The target is a DNA-directed DNA polymerase from Betaproteobacteria.

Target sequence: MTQVVFFTGVVDRLGFVQRLLRKKYREGARVAVYGPAAVLSRLDNQLWTADPLEFLPHIRVRETTAPAPWLCEHTPIWLLDQPRPELGCDTAVNLGWDDVPALLGHTRLAEVIGLGDEERRAGRQRWRAYEAQGCTLQHLPQNA

Starting minibinder: GKEEVQKEAIEKVEEALELILERLKDDPDADYERAKRLAKKAELAFKEAIKSVETKEEAIALIKRFIYPLIQDVAPSPELADELADEVDEILS

The two are predicted to dock like this:
């Protein structure tokens, strides 16, 4: 059953996710990041450019094509707009996608919830869905 | 030894990055200046990451981890990305 952690009160969601992905990368995890297309595009650019001393290998997958086989084996971080179980990501990070069945296809799920009322409302609804499915749930409020 | 593996891996990454940039330099659909910045960033990060690598197999895997997503990001077409990946594979073989 999926283990879910909610990080709430996150002021800078993209910066938080960058730091979270750095940690997961160093741990050897394979990570799927879900969210609205505009958010994923901004994260994609930030992961490549925001820290001049850091390089986090990742791929932004557009819906129309499957990733080339030579990418799938070695790429640890994937920004996704649909489920792709062939990538073997054991961990998911959610930035606002509401497809609960797809999110629960992973062993571990991190929900990153900002300060907006809509984000918090949607997050509460997903929390209740995870609870109804019997997931292990942890809540980690953030101070920043 | 480990030092020899790391030195060879760095040389291969430098060769791969040079090949990628040379192919993009004259491509009107490529953002060459961005590719140069990302290639330099990848090179510097790789030189740090390779320090903890001891075997040739680990080194090759690390090179692919850094270089393949970069190719995918900077190549203006899937066809060029595939060509670059094949050429990099030759460097690694």
């Amino acid at each position: 059953m999926t283990q879910v952690v909610f990080f709430t009160g996150v002021v800078d969601r993209l910066g938080f996710v960058q730091r979270l992905l750095r940690k997961k990368y160093r741990e050897g995890a394979r990570v799927a990041v879900y969210g609205p297309a505009a958010v994923l595009s901004r994260l994609d650019n930030q992961l490549w450019t925001a820290d001049p001393l850091e390089f986090l290998p990742h791929i932004r997958v557009r819906e129309t094509t499957a990733p080339a086989p030579w990418l799938c084996e070695h790429t640890p971080i994937w920004l996704l707009d649909q489920p792709r179980p062939e990538l073997g990501c054991d961990t998911a990070v959610n930035l606002g996608w509401d497809d609960v069945p797809a999110l629960l296809g992973h062993t571990r799920l991190a929900e990153v919830i900002g300060l907006g009322d809509e984000e918090r409302r949607a997050g509460r609804q997903r929390w209740r869905a995870y609870e109804a499915q019997g997931c292990t749930l942890q809540h980690l409020p953030q101070n920043a | 030894g480990k030092e020899e593996v790391q030195k060879e891996a760095i040389e291969k990454v430098e060769e791969a990055l040079e090949l990628i940039l040379e192919r993009l330099k004259d491509d009107p659909d490529a953002d060459y200046e961005r590719a140069k910045r990302l290639a330099k960033k990848a090179e510097l990060a790789f030189k740090e990451a390779i320090k903890s690598v001891e075997t040739k197999e680990e080194a090759i895997a690390l090179i692919k981890r850094f270089i393949y997503p970069l190719i995918q990001d900077v190549a203006p077409s899937p066809e060029l990305a595939d060509e670059l990946a094949d050429e990099v594979d030759e460097i690694l073989s």

None of these binders has been made or assayed, so every structure and binding effect here is a prediction.

Round 1 puts A61T and Y68V into the binder's third helix, and the modelled interface deteriorates sharply. Binder Tyr68 originally lies against the target's Trp70 and His74, while Ala61 only grazes that histidine. The mutant cannot be placed reliably on the target. Losing the aromatic ring is a plausible cause, but the two mutations are not separated. The starting design remains the incumbent.

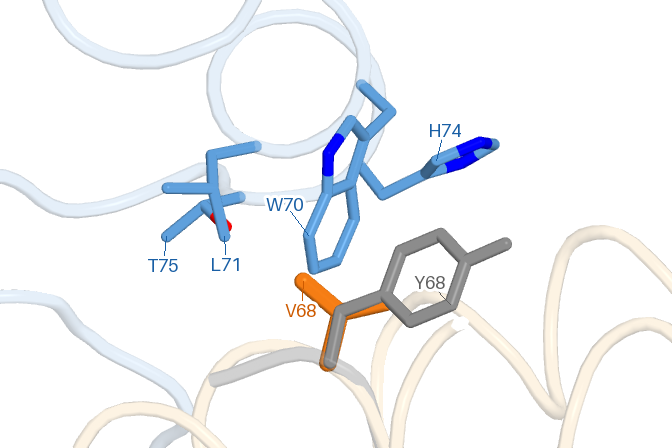
Y68V beside target Trp70, Leu71, His74 and Thr75, with the old side chain gray, the new one orange and target residues blue. Here and below, any dashes link polar atoms that lie close in one sampled model; some don't hold up in repeat predictions, and the text doesn't count them.

Round 2 tries F66V in the same helix. The modelled interface deteriorates, so Phe66 stays. Both side chains touch the target's loop residue Phe55, but valine probably covers less of that ring than another phenylalanine does.

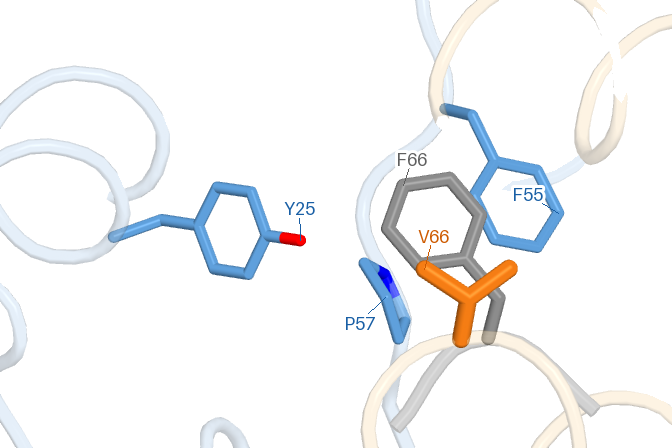
F66V with target Tyr25, Phe55 and Pro57.

With D73E in round 3, the modelled interface improves, and this variant becomes the incumbent. At this third-helix position, either acid rests on target Trp48, hydrogen bonds to it and sits near the like charge of target Asp44. Since the partners are unchanged, the contacts do not explain the gain. Glutamate's extra methylene may simply allow a more comfortable fit.

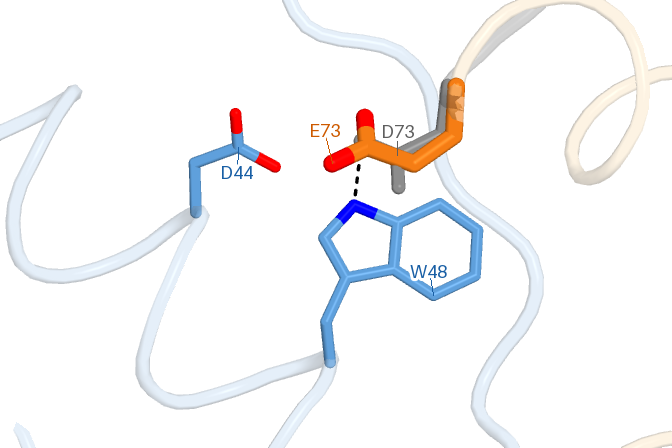
D73E with target Asp44 and Trp48.

Round 4 makes A85S in the fourth helix, and the modelled interface deteriorates badly. Serine meets target Trp70 just as alanine does, but presumably pays for burying a hydroxyl against the indole. Binder Arg65 also loses a hydrogen bond to the backbone of target His74. Alanine is kept.

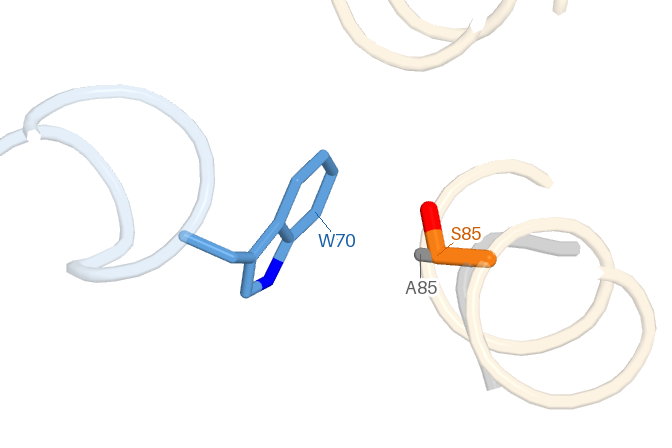
A85S next to target Trp70.

K41Y and R65I come together in round 5. The result is a large deterioration of the modelled interface, and neither is retained. Lys41, on the binder's second helix, hydrogen bonds to the target backbone at Trp48, Asp51 and Glu54, whereas tyrosine just leans on Trp48 and Thr49. At binder position 65, isoleucine keeps target Pro57 and Pro76 but gives up Tyr25 and the backbone bond to His74. Binder Glu73 loses its bond to Trp48 too. With so much shifting, neither mutation can be blamed alone.

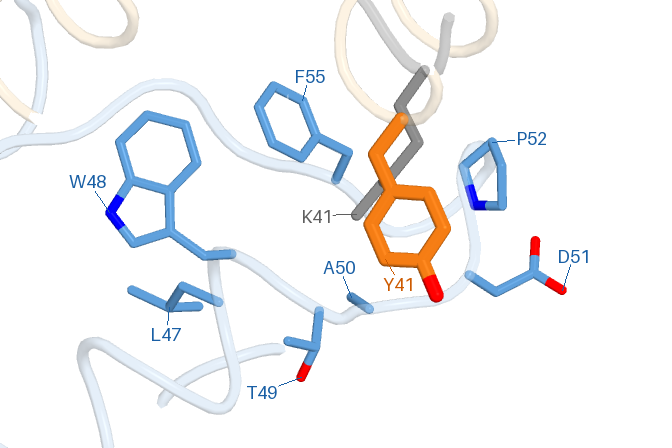
K41Y with the target stretch from Leu47 to Pro52, plus Phe55.

In round 6, S52G plus K64Y makes the modelled interface deteriorate, and the incumbent stands. Binder position 52 has no lasting target contact either way, and both lysine and tyrosine at 64 touch target His74. Glycine might loosen the second helix, or the ring might fit poorly, but the contacts cannot settle it.

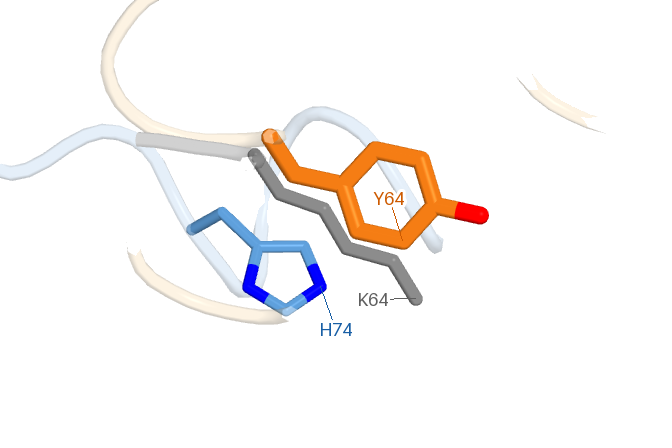
K64Y beside target His74.

Round 7 is A42V, in the second helix. The modelled interface improves, and Val42 joins Glu73 in the incumbent. Alanine already touches target Phe55, and valine likely fills the space beside that ring more fully. Nearby, binder Lys41 gains contact with Phe55 and binder Ala45 with target Glu54. Farther off, binder Tyr68 meets target His74, although the Glu73 hydrogen bond to target Trp48 disappears.

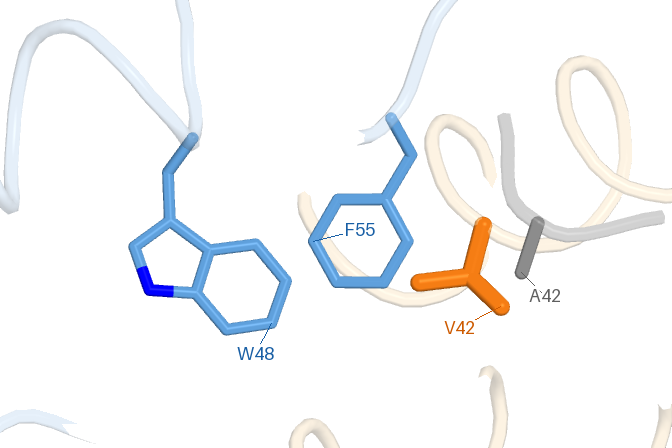
A42V with target Trp48 and Phe55.

Round 8 combines A45M and E48K in the second helix, leaving the modelled interface about the same. Binder Met45 keeps alanine's contacts with target Glu54 and Phe55 and adds Leu53. Binder Glu48 only skims that leucine, and lysine finds no consistent partner. The extra reach brings no net benefit, so neither mutation is kept.

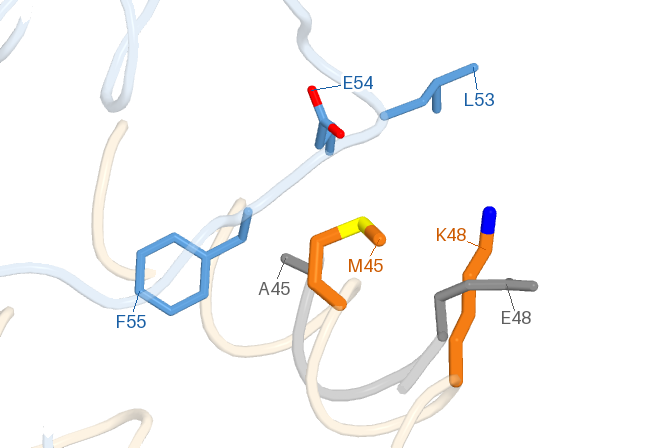
A45M and E48K with target Leu53, Glu54 and Phe55.

A45L follows in round 9, and the modelled interface deteriorates steeply, leaving Ala45 in place. Leucine touches the same target residues as methionine did: Leu53, Glu54 and Phe55. Binder Lys41, meanwhile, loses Phe55. Perhaps a branched side chain crowds this loop where flexible methionine can bend away, though methionine was only tried alongside E48K.

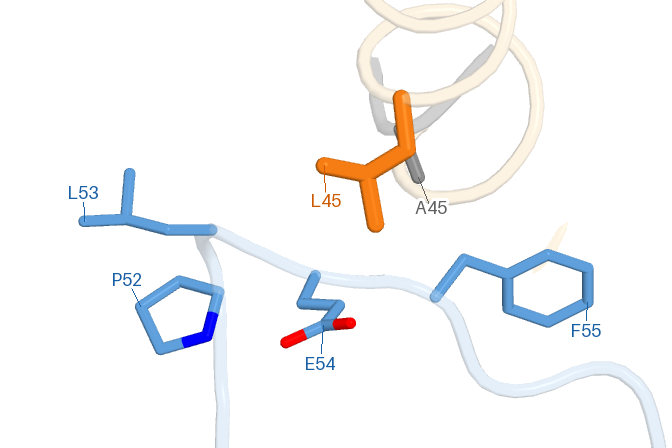
A45L against target Pro52, Leu53, Glu54 and Phe55.

Round 10 introduces P69N in the third helix. The modelled interface deteriorates greatly, and proline stays. In the incumbent, it sits against target Ile59. Asparagine keeps that contact, reaches target Phe55 and Pro57, and hydrogen bonds to Thr75 and the His58 backbone, while binder Ile71 parts from target Trp70. The new bonds may not repay the cost of burying an amide, or proline may shape the helix in a way its neighbours need.

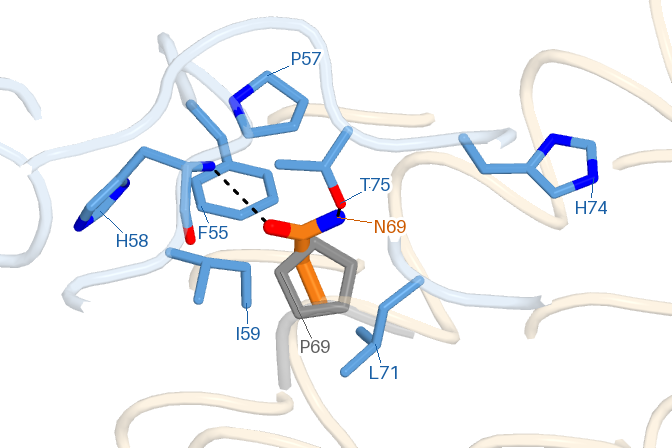
P69N among target Phe55, Pro57, His58, Ile59 and Thr75.

After K41G in round 11, the modelled interface is essentially unchanged, and the incumbent holds. Glycine gives up lysine's hydrogen bonds to the target backbone and hardly reaches target Pro52. However, binder Leu44 now meets Pro52, binder Glu48 meets target Leu53, and binder Pro69 meets target Trp48. This new packing may offset the lost bonds.

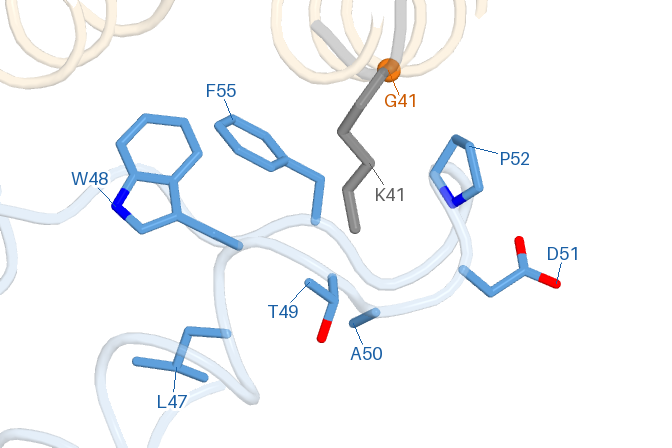
K41G with target Trp48, Asp51, Pro52 and Phe55.

Round 12 tests E73W, which makes the modelled interface deteriorate and is dropped. Tryptophan removes the like-charge pairing with target Asp44 and lies against both Asp44 and Trp48. That sounds attractive, but a large, rigid ring may be more than this spot can comfortably hold.

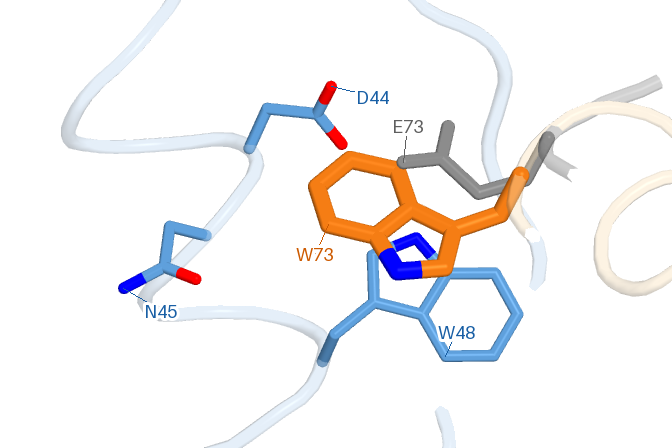
E73W near target Asp44, Asn45 and Trp48.

Round 13 pairs K41R with E73D, and the modelled interface stays roughly level, so neither goes forward. Arginine moves the backbone hydrogen bonds to target Thr49 and Ala50. Aspartate bonds to target Trp48 and remains close to Asp44. Since glutamate beat aspartate in round 3, the two mutations might be cancelling, or that preference might be weaker with binder Val42 present.

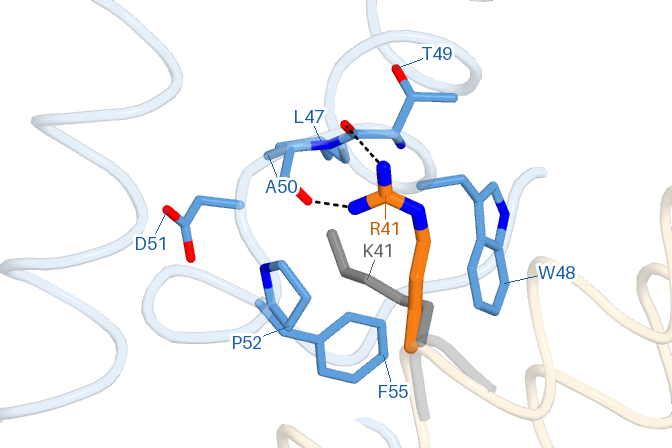
K41R with target Trp48, Thr49, Ala50 and Pro52.

E48D, in round 14, makes no real difference to the modelled interface and is not adopted. The binder's glutamate only brushes target Leu53, and the shorter aspartate has no stable contact, as one might expect at the rim of the site.

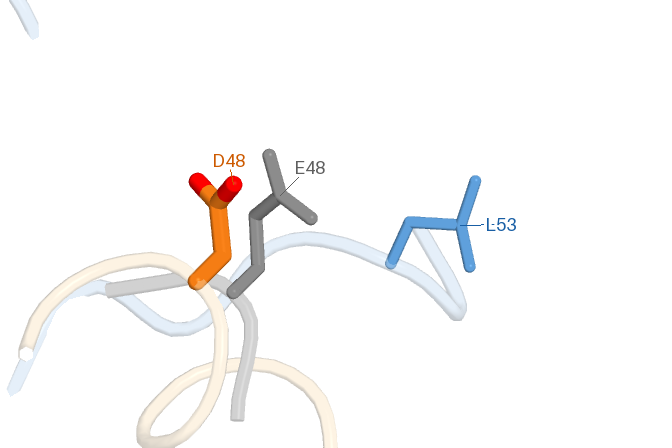
E48D beside target Leu53.

Round 15 brings E73Q. The modelled interface holds steady, and Glu73 remains. Glutamine rests on target Trp48, hydrogen bonds to it and carries no charge to repel target Asp44. Apparently, neutralizing this position and restoring the bond are not enough for a gain.

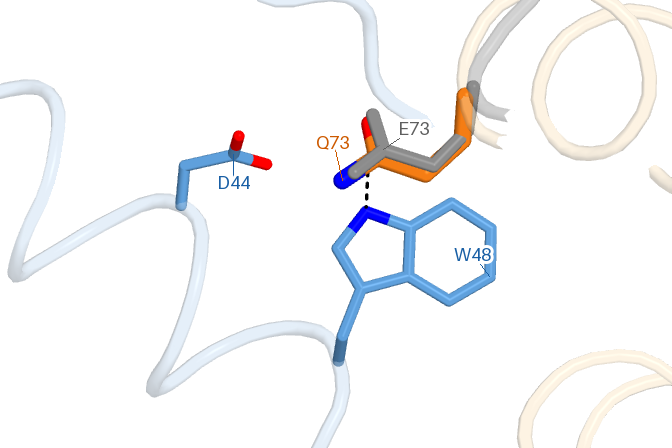
E73Q with target Asp44 and Trp48.

In round 16, R65P leaves the modelled interface much as it was. The third-helix arginine spans target Tyr25, Pro57 and Pro76, while proline reaches only Pro57. Such tolerance is surprising for a residue that usually disturbs helices, and it suggests that arginine's wider contacts add little. The incumbent keeps Arg65.

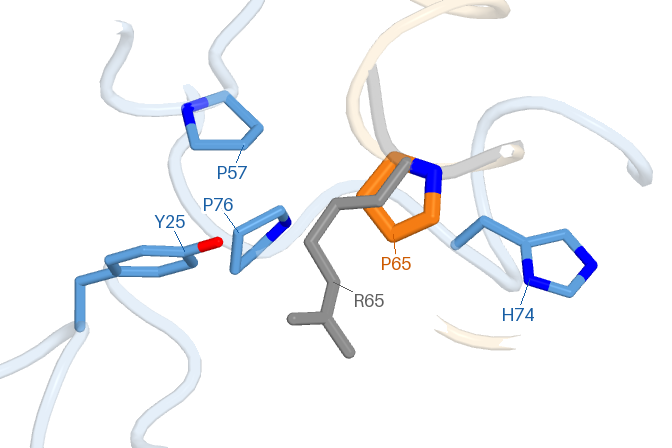
R65P with target Tyr25, Pro57, His74 and Pro76.

Round 17 tries A45W, and the modelled interface deteriorates severely. Alanine fits against target Glu54 and Phe55, whereas the tryptophan variant has no dependable bound arrangement to inspect. Together with the leucine result, this suggests little room for bulk that cannot bend aside. Ala45 stays.

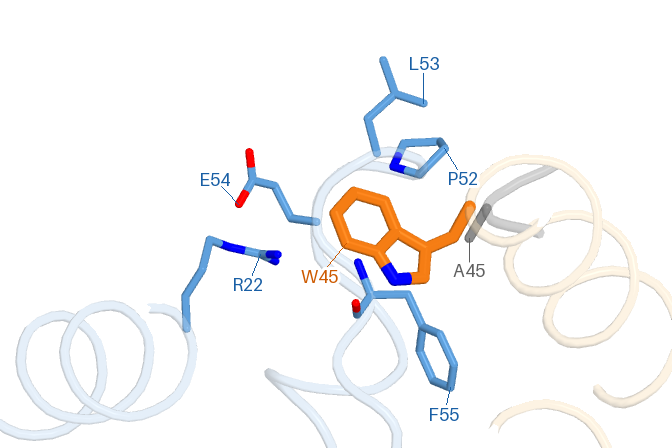
A45W with target Arg22 and the stretch from Pro52 to Phe55.

Round 18 combines K41G with E73L. The modelled interface improves, and both enter the incumbent. Leucine offers target Trp48 a nonpolar surface and takes the negative charge away from target Asp44. Glycine again sacrifices the backbone bonds, while binder Leu44 and Ala45 settle against target Pro52 and binder Glu48 against target Leu53. K41G alone was neutral, which points toward leucine as the source of the gain, though it may need the glycine alongside it.

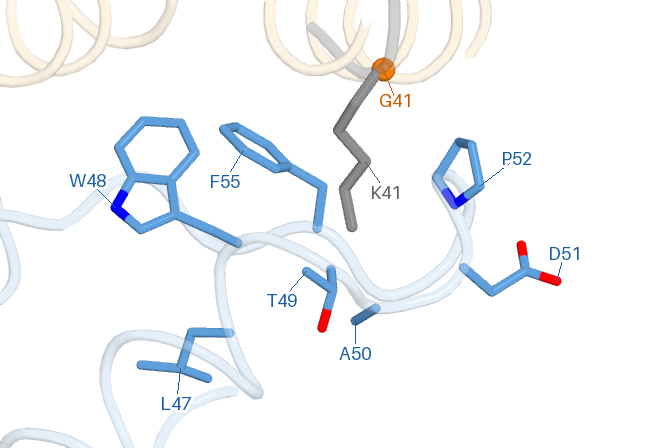
K41G with target Leu47 through Pro52, and Phe55.

With K64V in round 19, the modelled interface deteriorates heavily, so Lys64 is retained. Valine still touches target His74, but binder Val42 loses target Phe55 and binder Arg65 loses a hydrogen bond to target Tyr25. A β-branched residue may distort the third helix or shift how it sits. Tyrosine here also fared poorly, albeit with S52G, so lysine's flexibility may matter.

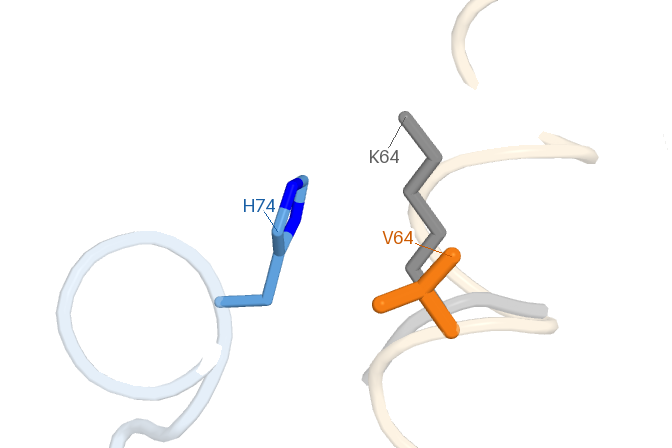
K64V next to target His74.

The best design overall is the round 18 variant, which carries K41G, A42V and D73L relative to the start. Its modelled interface is greatly improved over the starting one and is predicted with confidence.

Final sequence: GKEEVQKEAIEKVEEALELILERLKDDPDADYERAKRLAKGVELAFKEAIKSVETKEEAIALIKRFIYPLIQLVAPSPELADELADEVDEILS

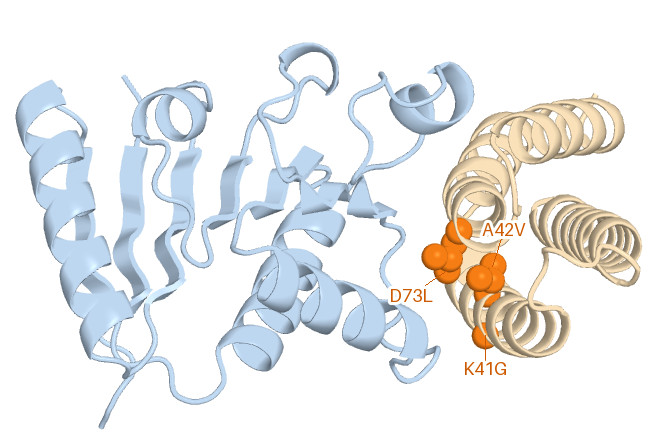
The final complex, with the target pale blue, the binder pale orange and side chains that differ from the start as orange spheres.

The predictions favor a binder that covers the target's Trp48, Phe55 and Trp70 with well-fitted, mostly nonpolar side chains. Target Trp48 is surrounded by binder Leu38, Pro69, Leu70 and Leu73. Target Phe55 is met by binder Val42, Ala45 and Phe66. Target Trp70 lies against binder Tyr68, Ile71, Ala81 and Ala85, with a hydrogen bond to binder Asp82. Several of these positions were never varied, so their importance is inferred from contacts alone.

On the binder, the models prefer valine over alanine at 42, a small residue at 45, lysine at 64, an aromatic ring at 66 and probably 68, proline at 69 and alanine at 85. At 73, the best result comes with a medium-sized hydrophobe, leucine, paired with Gly41. Positions 41, 48 and 65 are more forgiving, although Tyr41 with Ile65 does badly. The things to avoid are leucine or tryptophan at 45, tryptophan at 73, valine at 64 or 66, and polar replacements such as Asn69 or Ser85. On this surface, extra hydrogen bonds are a poor guide to predicted binding, and a snug fit against the target's rings appears to matter more.